The starting design is a 93-residue minibinder that rests a four-stranded sheet and its first helix against a largely helical face of the target, the bacterial hydrogenase maturation factor HypA. All structures and binding effects described here are a prediction model's plausible estimates, not measurements.

Target: MHELGITRNIVSIVEEAAKGRRVTRVTLDVGQLSGVMPEAILFCFDIVAKGTLLDGAKLDINSIAGRGRCRACGRAFETSTLFEPCGCGSRSIERLAGEELKIRNMEIEEAA

Starting design: QEGWAFFKFGPNFVVYLRLNEKTKTVEVRIVDEDENGNYDEKEKVINKKRFKKLFKLIKKLKKKFKEQFEESKEYKLFDIKVEKVLEKFEGLQ

The predicted pose of the binder on its target:
């Protein structure tokens, strides 16, 4: 995973969407199966955002639980890893949730 | 980077730190590797207040990823001295 590059992209997208307005908060959805470490994003954000419209903005991260369904037996289950087999022993798993990496919303400072 | 304090977590993410007591700033350089083996990096100079907030995040990373967190000898000294550094920046000495 490439948290610095991910953070650069997030800052770029948000700054472009802000259209010259200062950003006070960004909220991300990050899936537990995404391979992205939220704490690394938080660290990078503080450094990458410096000198941009996001400088000083709060970054909130919603962690989305991993969910899979076994293709062999049809059983659904929560998981925090991509490699967890079904209780039946099958490794043929459909991913239902947990791969999210998206900007949920952003807040812009109101003009004085 | 010779002489800089640094820490790593995982094989691909490294942060280098250097205090500048004269300007009361911290130089921060982040180095990261993408899926293709290409390195990306970002360097910034930050003030004491911003570093104090950032240091709390470093402590969280260290605590959460203890087995994957590797730190240089210089970083261990930096970590111990952080309160003294912050005190110097306030001019209380």
């Amino acid at each position: 995973m490439h948290e610095l590059g991910i953070t650069r992209n997030i800052v770029s997208i948000v700054e472009e969407a802000a259209k010259g307005r200062r950003v006070t908060r960004v909220t991300l959805d990050v899936g537990q199966l995404s391979g992205v470490m939220p704490e690394a994003i938080l660290f990078c954000f503080d450094i990458v955002a410096k000198g941009t419209l996001l400088d000083g903005a709060k970054l909130d991260i919603n962690s989305i639980a991993g969910r899979g369904r076994c293709r062999a037996c049809g059983r659904a289950f929560e998981t925090s890893t991509l490699f967890e087999p079904c209780g039946c022993g099958s490794r043929s798993i459909e991913r239902l949730a947990g791969e999210e990496l998206k900007i949920r919303n952003m807040e812009i400072e109101e003009a004085a | 980077q010779e002489g800089w304090a640094f820490f790593k977590f995982g094989p691909n993410f490294v942060v280098y730190l250097r205090l500048n007591e004269k300007t009361k700033t911290v130089e921060v350089r982040i180095v990261d590797e993408d899926e293709n083996g290409n390195y990306d990096e970002k360097e910034k100079v930050i003030n004491k207040k911003r570093f104090k907030k950032l240091f709390k995040l470093i402590k969280k990373l260290k605590k959460k990823f203890k087995e994957q967190f590797e730190e240089s000898k210089e970083y261990k000294l930096f970590d111990i001295k952080v309160e003294k550094v912050l005190e110097k920046f306030e001019g209380l000495q």

Binder Val15, Val28, Ile30, Leu54, Leu57 and Ile58 cover a hydrophobic patch around target Phe43 and Ile47. Binder Asp32 hydrogen-bonds to the backbone of target Glu3 and Leu4, while binder Asp40, Arg50 and Lys64 form salt bridges. Each trial makes swaps in the parent, the best binder so far.

## Trial 1

Variant p.Asp32Ser + p.Glu41Asp has greatly decreased predicted affinity relative to the parent. No reliable pose emerges. Serine may be too short to keep the hydrogen bonds from strand 3 to target Glu3 and Leu4, although neither swap is tested alone.

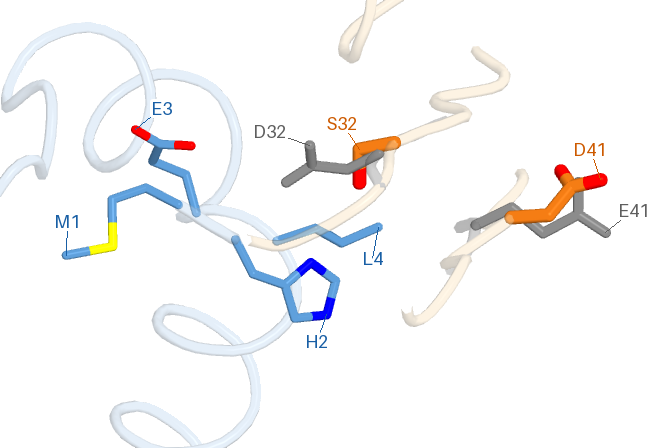
Swaps p.Asp32Ser + p.Glu41Asp overlaid on the parent's pose near target Glu3 and Leu4, with old side chains gray, new ones orange and target residues blue. Only one of the repeated predictions is pictured each time, with dashes for its possible hydrogen bonds; the text counts only contacts that most of the models share.

## Trial 2

Under p.Phe13Glu + p.Glu33Gln + p.Val45Ala + p.Ile58Ser, predicted affinity moves sharply downward. The binder cannot be placed with confidence. Polar groups replace the hydrophobic side chains that meet target Cys44 and Phe43, probably weakening the central packing.

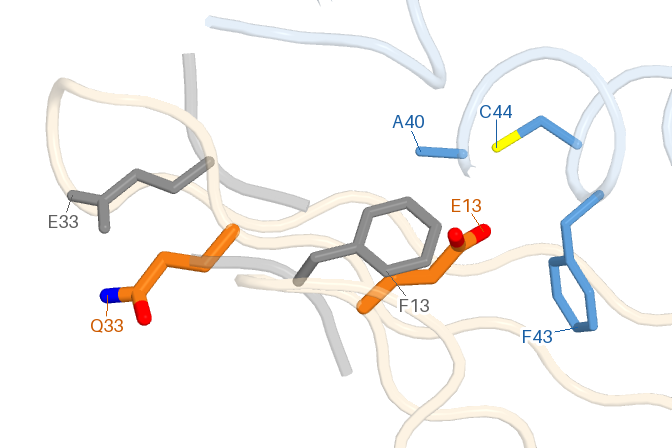
Swaps p.Phe13Glu + p.Glu33Gln overlaid on the parent's pose, with target Ala40, Phe43 and Cys44.

## Trial 3

Modelled binding with p.Asp32Leu + p.Lys44Glu worsens. The pose is uncertain, but a leucine side chain cannot hydrogen-bond to the target backbone, and the new glutamate may be repelled by target Asp46.

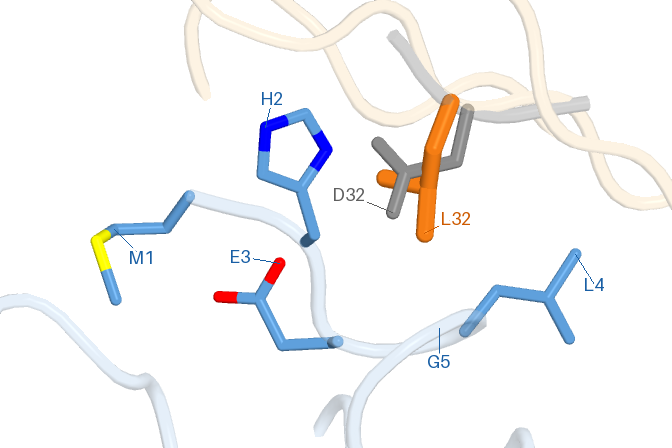
Swap p.Asp32Leu beside target Met1 through Gly5.

## Trial 4

With p.Glu35Phe + p.Leu54Gly, the binder is expected to bind much less tightly. No dependable complex results. Binder Glu35 only grazes the target, whereas binder Leu54 lies against target Phe43, Asp46 and Ile47, so glycine there plausibly leaves a cavity and loosens helix 1.

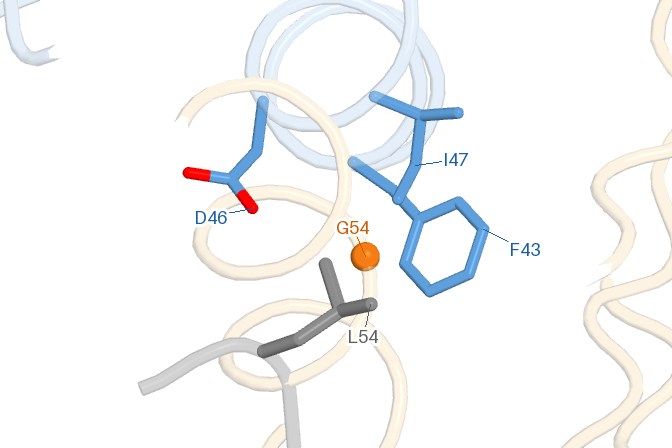
Swap p.Leu54Gly overlaid on the parent's pose, with target Phe43, Asp46 and Ile47.

## Trial 5

Carrying p.Thr25Val + p.Lys42Ala + p.Lys44Gln + p.Val45Pro, the binder is essentially unchanged in predicted binding, and the parent stays. On strand 4, binder Ala42 still touches target Leu4, the glutamine keeps the lysine's partners, and the proline backbone hydrogen-bonds to target Lys50. Neither replaced lysine appears essential.

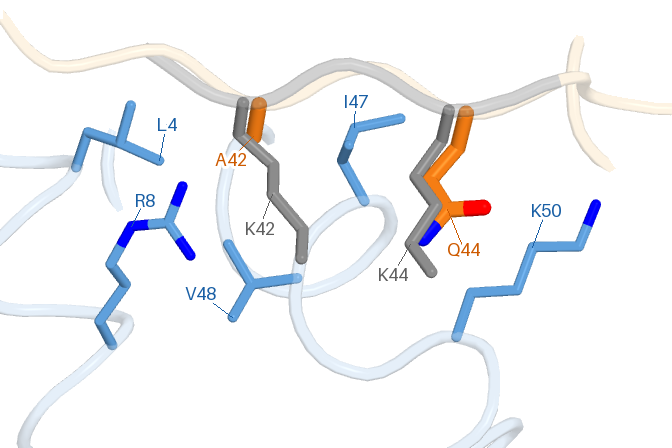
Swaps p.Lys42Ala + p.Lys44Gln with target Leu4, Arg8, Ile47 and Lys50.

## Trial 6

Predicted affinity for p.Phe13Met + p.Ile46Tyr is about unaltered, and neither swap is kept. The tyrosine hydrogen-bonds to target Asp46, but the methionine scarcely reaches target Cys44, and hydrogen bonds to target Leu4 and Arg8 disappear. Gains and losses may cancel.

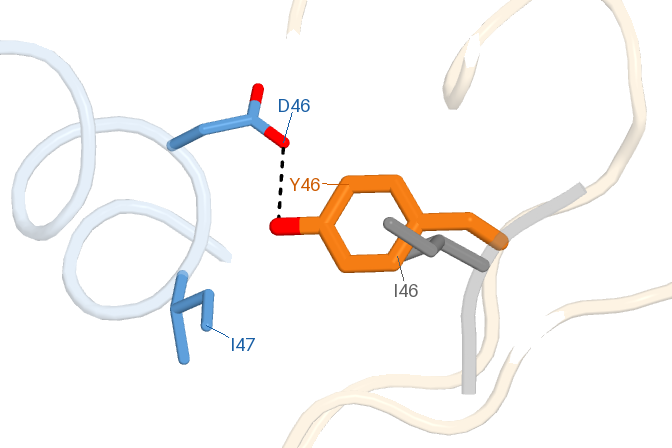
Swap p.Ile46Tyr near target Asp46 and Ile47, with the parent overlaid on the new pose.

## Trial 7

Variant p.Lys44Ala + p.Ile58Leu has increased predicted affinity and becomes the parent. The alanine retains target Ile47, the leucine retains target Phe43, and the backbone of binder Val45 gains a hydrogen bond to target Lys50. Removing a positive charge beside that lysine may help, as may a better fit on helix 1.

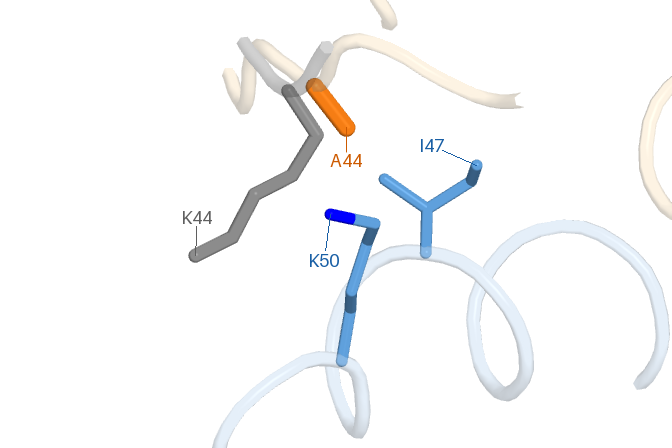
Swap p.Lys44Ala beside target Ile47 and Lys50.

## Trial 8

Under p.Asp32Ser + p.Leu54Arg, computed affinity falls steeply. The serine loses the hydrogen bonds to target Glu3 and Leu4, and the arginine gives up target Ile47 while forming a salt bridge with target Asp46. That bridge apparently cannot repay the losses.

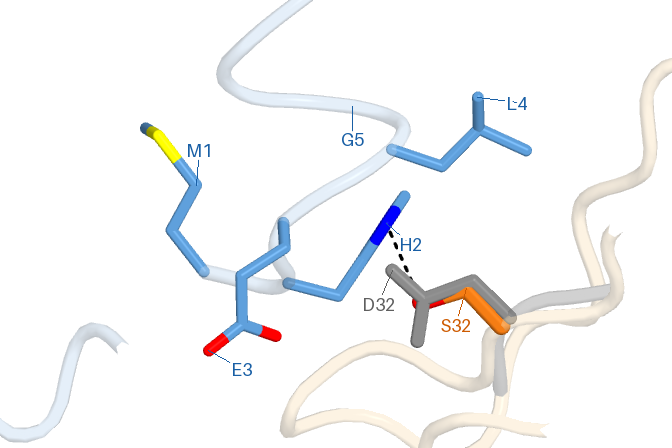
Swap p.Asp32Ser beside target His2, Glu3 and Leu4.

## Trial 9

Predicted binding with p.Phe13Tyr + p.Asp40Thr + p.Lys42Ile + p.Leu54Phe worsens greatly. The binder's placement is unresolved. Threonine cannot keep the salt bridge to target Arg8, and phenylalanine at binder position 54 may crowd the hydrophobic patch.

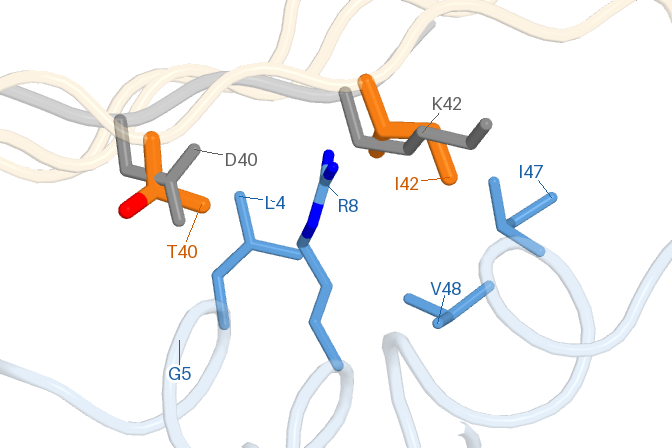
Swaps p.Asp40Thr + p.Lys42Ile with target Leu4, Arg8 and Val48.

## Trial 10

With p.Phe9Tyr + p.Leu61Phe, the binder is expected to bind less tightly. Binder Phe61 newly reaches target Phe43, but binder Phe65 leaves target Met37 and the backbone bond to target Lys50 is lost. The larger ring may shift how the binder sits.

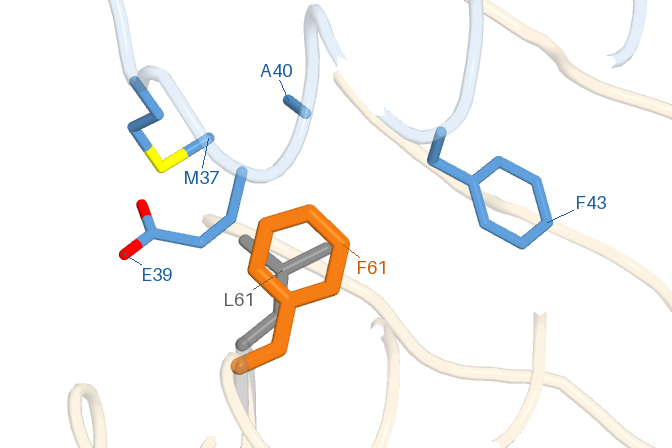
Swap p.Leu61Phe with target Met37, Glu39, Ala40 and Phe43.

## Trial 11

Carrying p.Asn12Asp + p.Asp32Glu + p.Lys42Ala + p.Lys62Met, the binder is improved in predicted binding and becomes the parent. Binder Glu32 hydrogen-bonds to the backbone of target Gly5 as well as Glu3 and Leu4. A carboxylate suits the exposed amides at the start of a helix, and the longer one may cap this target helix better, though its effect is not isolated. The alanine keeps target Leu4, while the other two new residues make little or no contact.

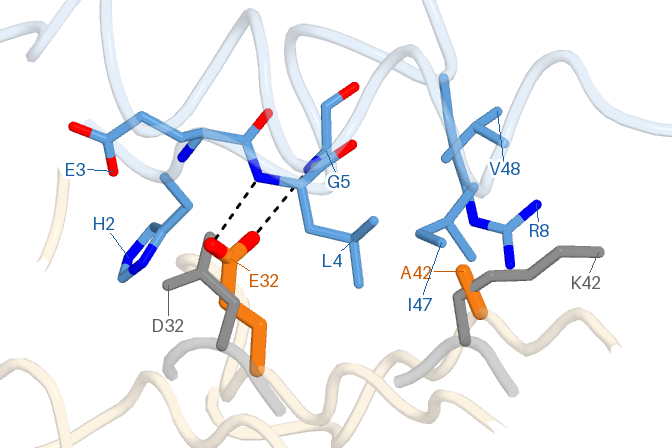
Swaps p.Asp32Glu + p.Lys42Ala with target Glu3, Leu4, Gly5 and Arg8.

## Trial 12

Predicted affinity for p.Glu2Asp + p.Leu54Phe + p.Leu58Met + p.Glu83Lys is compromised. Only the two helix 1 swaps touch the target steadily. Both keep target Phe43, though the phenylalanine loses target Asp46, suggesting that shape matters here as well as hydrophobicity.

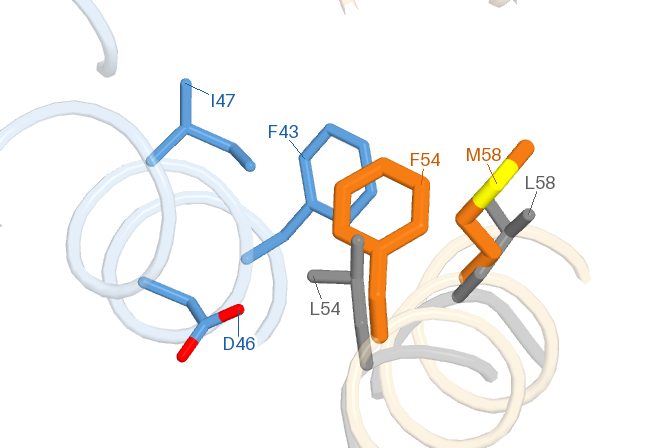
Swaps p.Leu54Phe + p.Leu58Met with target Phe43, Asp46 and Ile47.

## Trial 13

Variant p.Glu41Ile + p.Val85Ile has increased computed affinity and is carried forward. Binder residue 41 bonds to target Arg8 through its backbone as before, binder Ile85 makes no steady contact, and binder Leu57 now reaches target Asp46. These contacts explain little; isoleucine's preference for strands may stabilize strand 4.

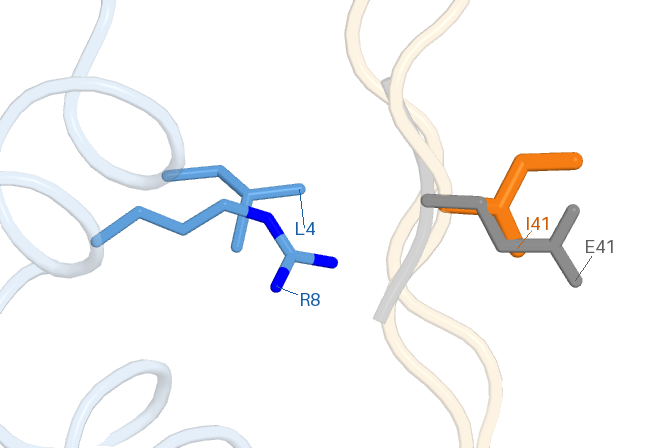
Swap p.Glu41Ile near target Leu4 and Arg8.

## Trial 14

Under p.Asp34Ala + p.Ala42Pro, predicted affinity drops sharply. A light touch on target His2 disappears, and although the proline still meets target Leu4, binder Ile41 loses its backbone bond to target Arg8. Proline may distort the strand here.

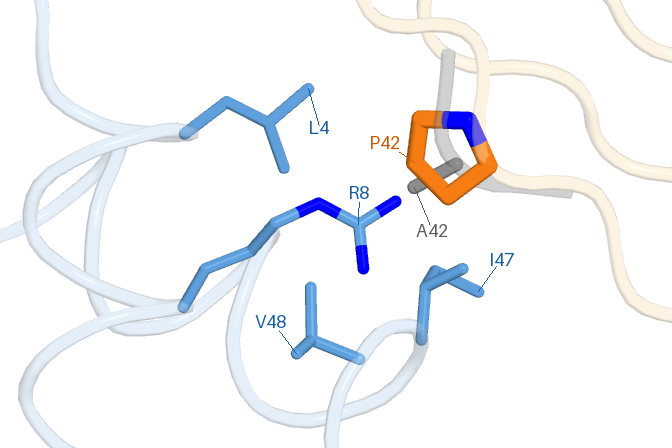
Swap p.Ala42Pro with target Leu4, Arg8, Ile47 and Val48.

## Trial 15

Modelled binding with p.Val28Ile + p.Ile41Val worsens markedly. No trustworthy pose is available to explain so large an effect from conservative swaps. Binder Val28 rests on target Ile47 in the parent, where an extra methyl group might not fit.

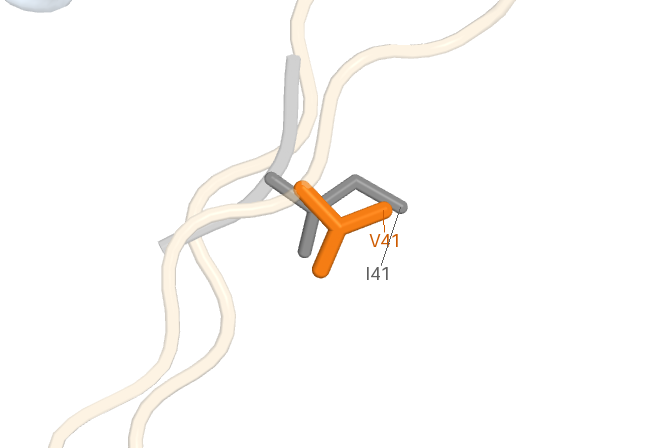
Swap p.Ile41Val overlaid on the parent's pose, with no target residue near enough to draw.

## Trial 16

With p.Leu54Gln + p.Leu58Met, the binder is expected to bind less tightly. The methionine stays on target Phe43, and the glutamine adds hydrogen bonds to that residue's backbone and to target Asp46, which loses its salt bridge with binder Lys53. Burying a polar amide may cost more than its bonds return.

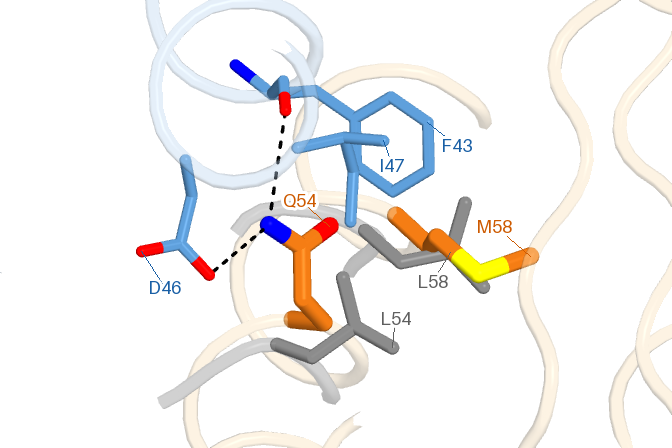
Swaps p.Leu54Gln + p.Leu58Met with target Phe43, Asp46 and Ile47.

## Trial 17

Carrying p.Phe9Tyr + p.Asp40Phe + p.Arg50Gln + p.Leu57Ile, the binder is impaired in predicted binding. Neutral residues at binder positions 40 and 50 remove their salt bridges to target Arg8, Asp46 and Asp55, a likely cause. The isoleucine also loses contact with target Asp46.

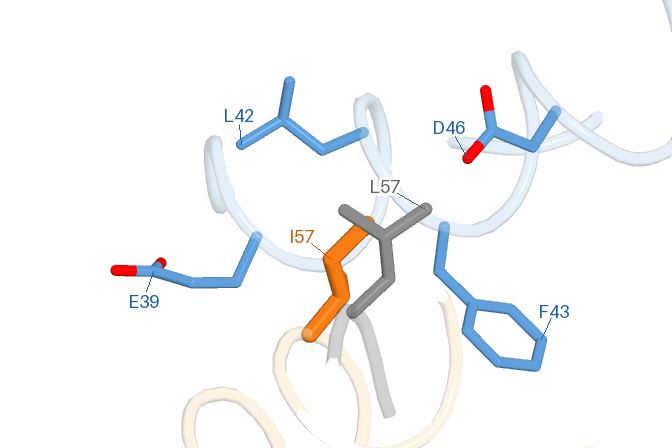
Swap p.Leu57Ile with target Leu42, Phe43 and Asp46.

## Final design and target preferences

The best design comes from trial 13 and is predicted to bind far better than the start. It carries p.Asn12Asp + p.Asp32Glu + p.Glu41Ile + p.Lys42Ala + p.Lys44Ala + p.Ile58Leu + p.Lys62Met + p.Val85Ile.

Final design: QEGWAFFKFGPDFVVYLRLNEKTKTVEVRIVEEDENGNYDIAEAVINKKRFKKLFKLLKKLMKKFKEQFEESKEYKLFDIKVEKILEKFEGLQ

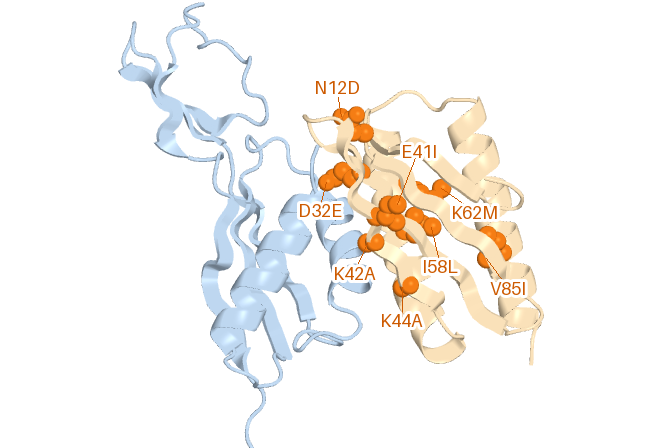
The final complex, with the target pale blue, the binder pale orange and side chains that differ from the start as orange spheres.

Because swaps always come in groups, preferences at single positions are inferences. The predictions favor aliphatic cover for target Phe43 and Ile47, supplied by binder Val15, Val28, Ile30, Leu54, Leu57 and Leu58. They also favor a carboxylate at binder position 32, preferably glutamate, to cap the target's first helix. On strand 4, isoleucine at 41 and alanines in place of the lysines at 42 and 44 suit a surface flanked by target Arg8 and Lys50. At the rim, the favored charges pair binder Asp40 with target Arg8, and binder Arg50 and Lys53 with target Asp46.

The predictions disfavor glycine, polar or aromatic residues at binder position 54, serine or leucine at 32, proline at 42, added bulk at 28 or 61, and loss of the charges at 40 and 50.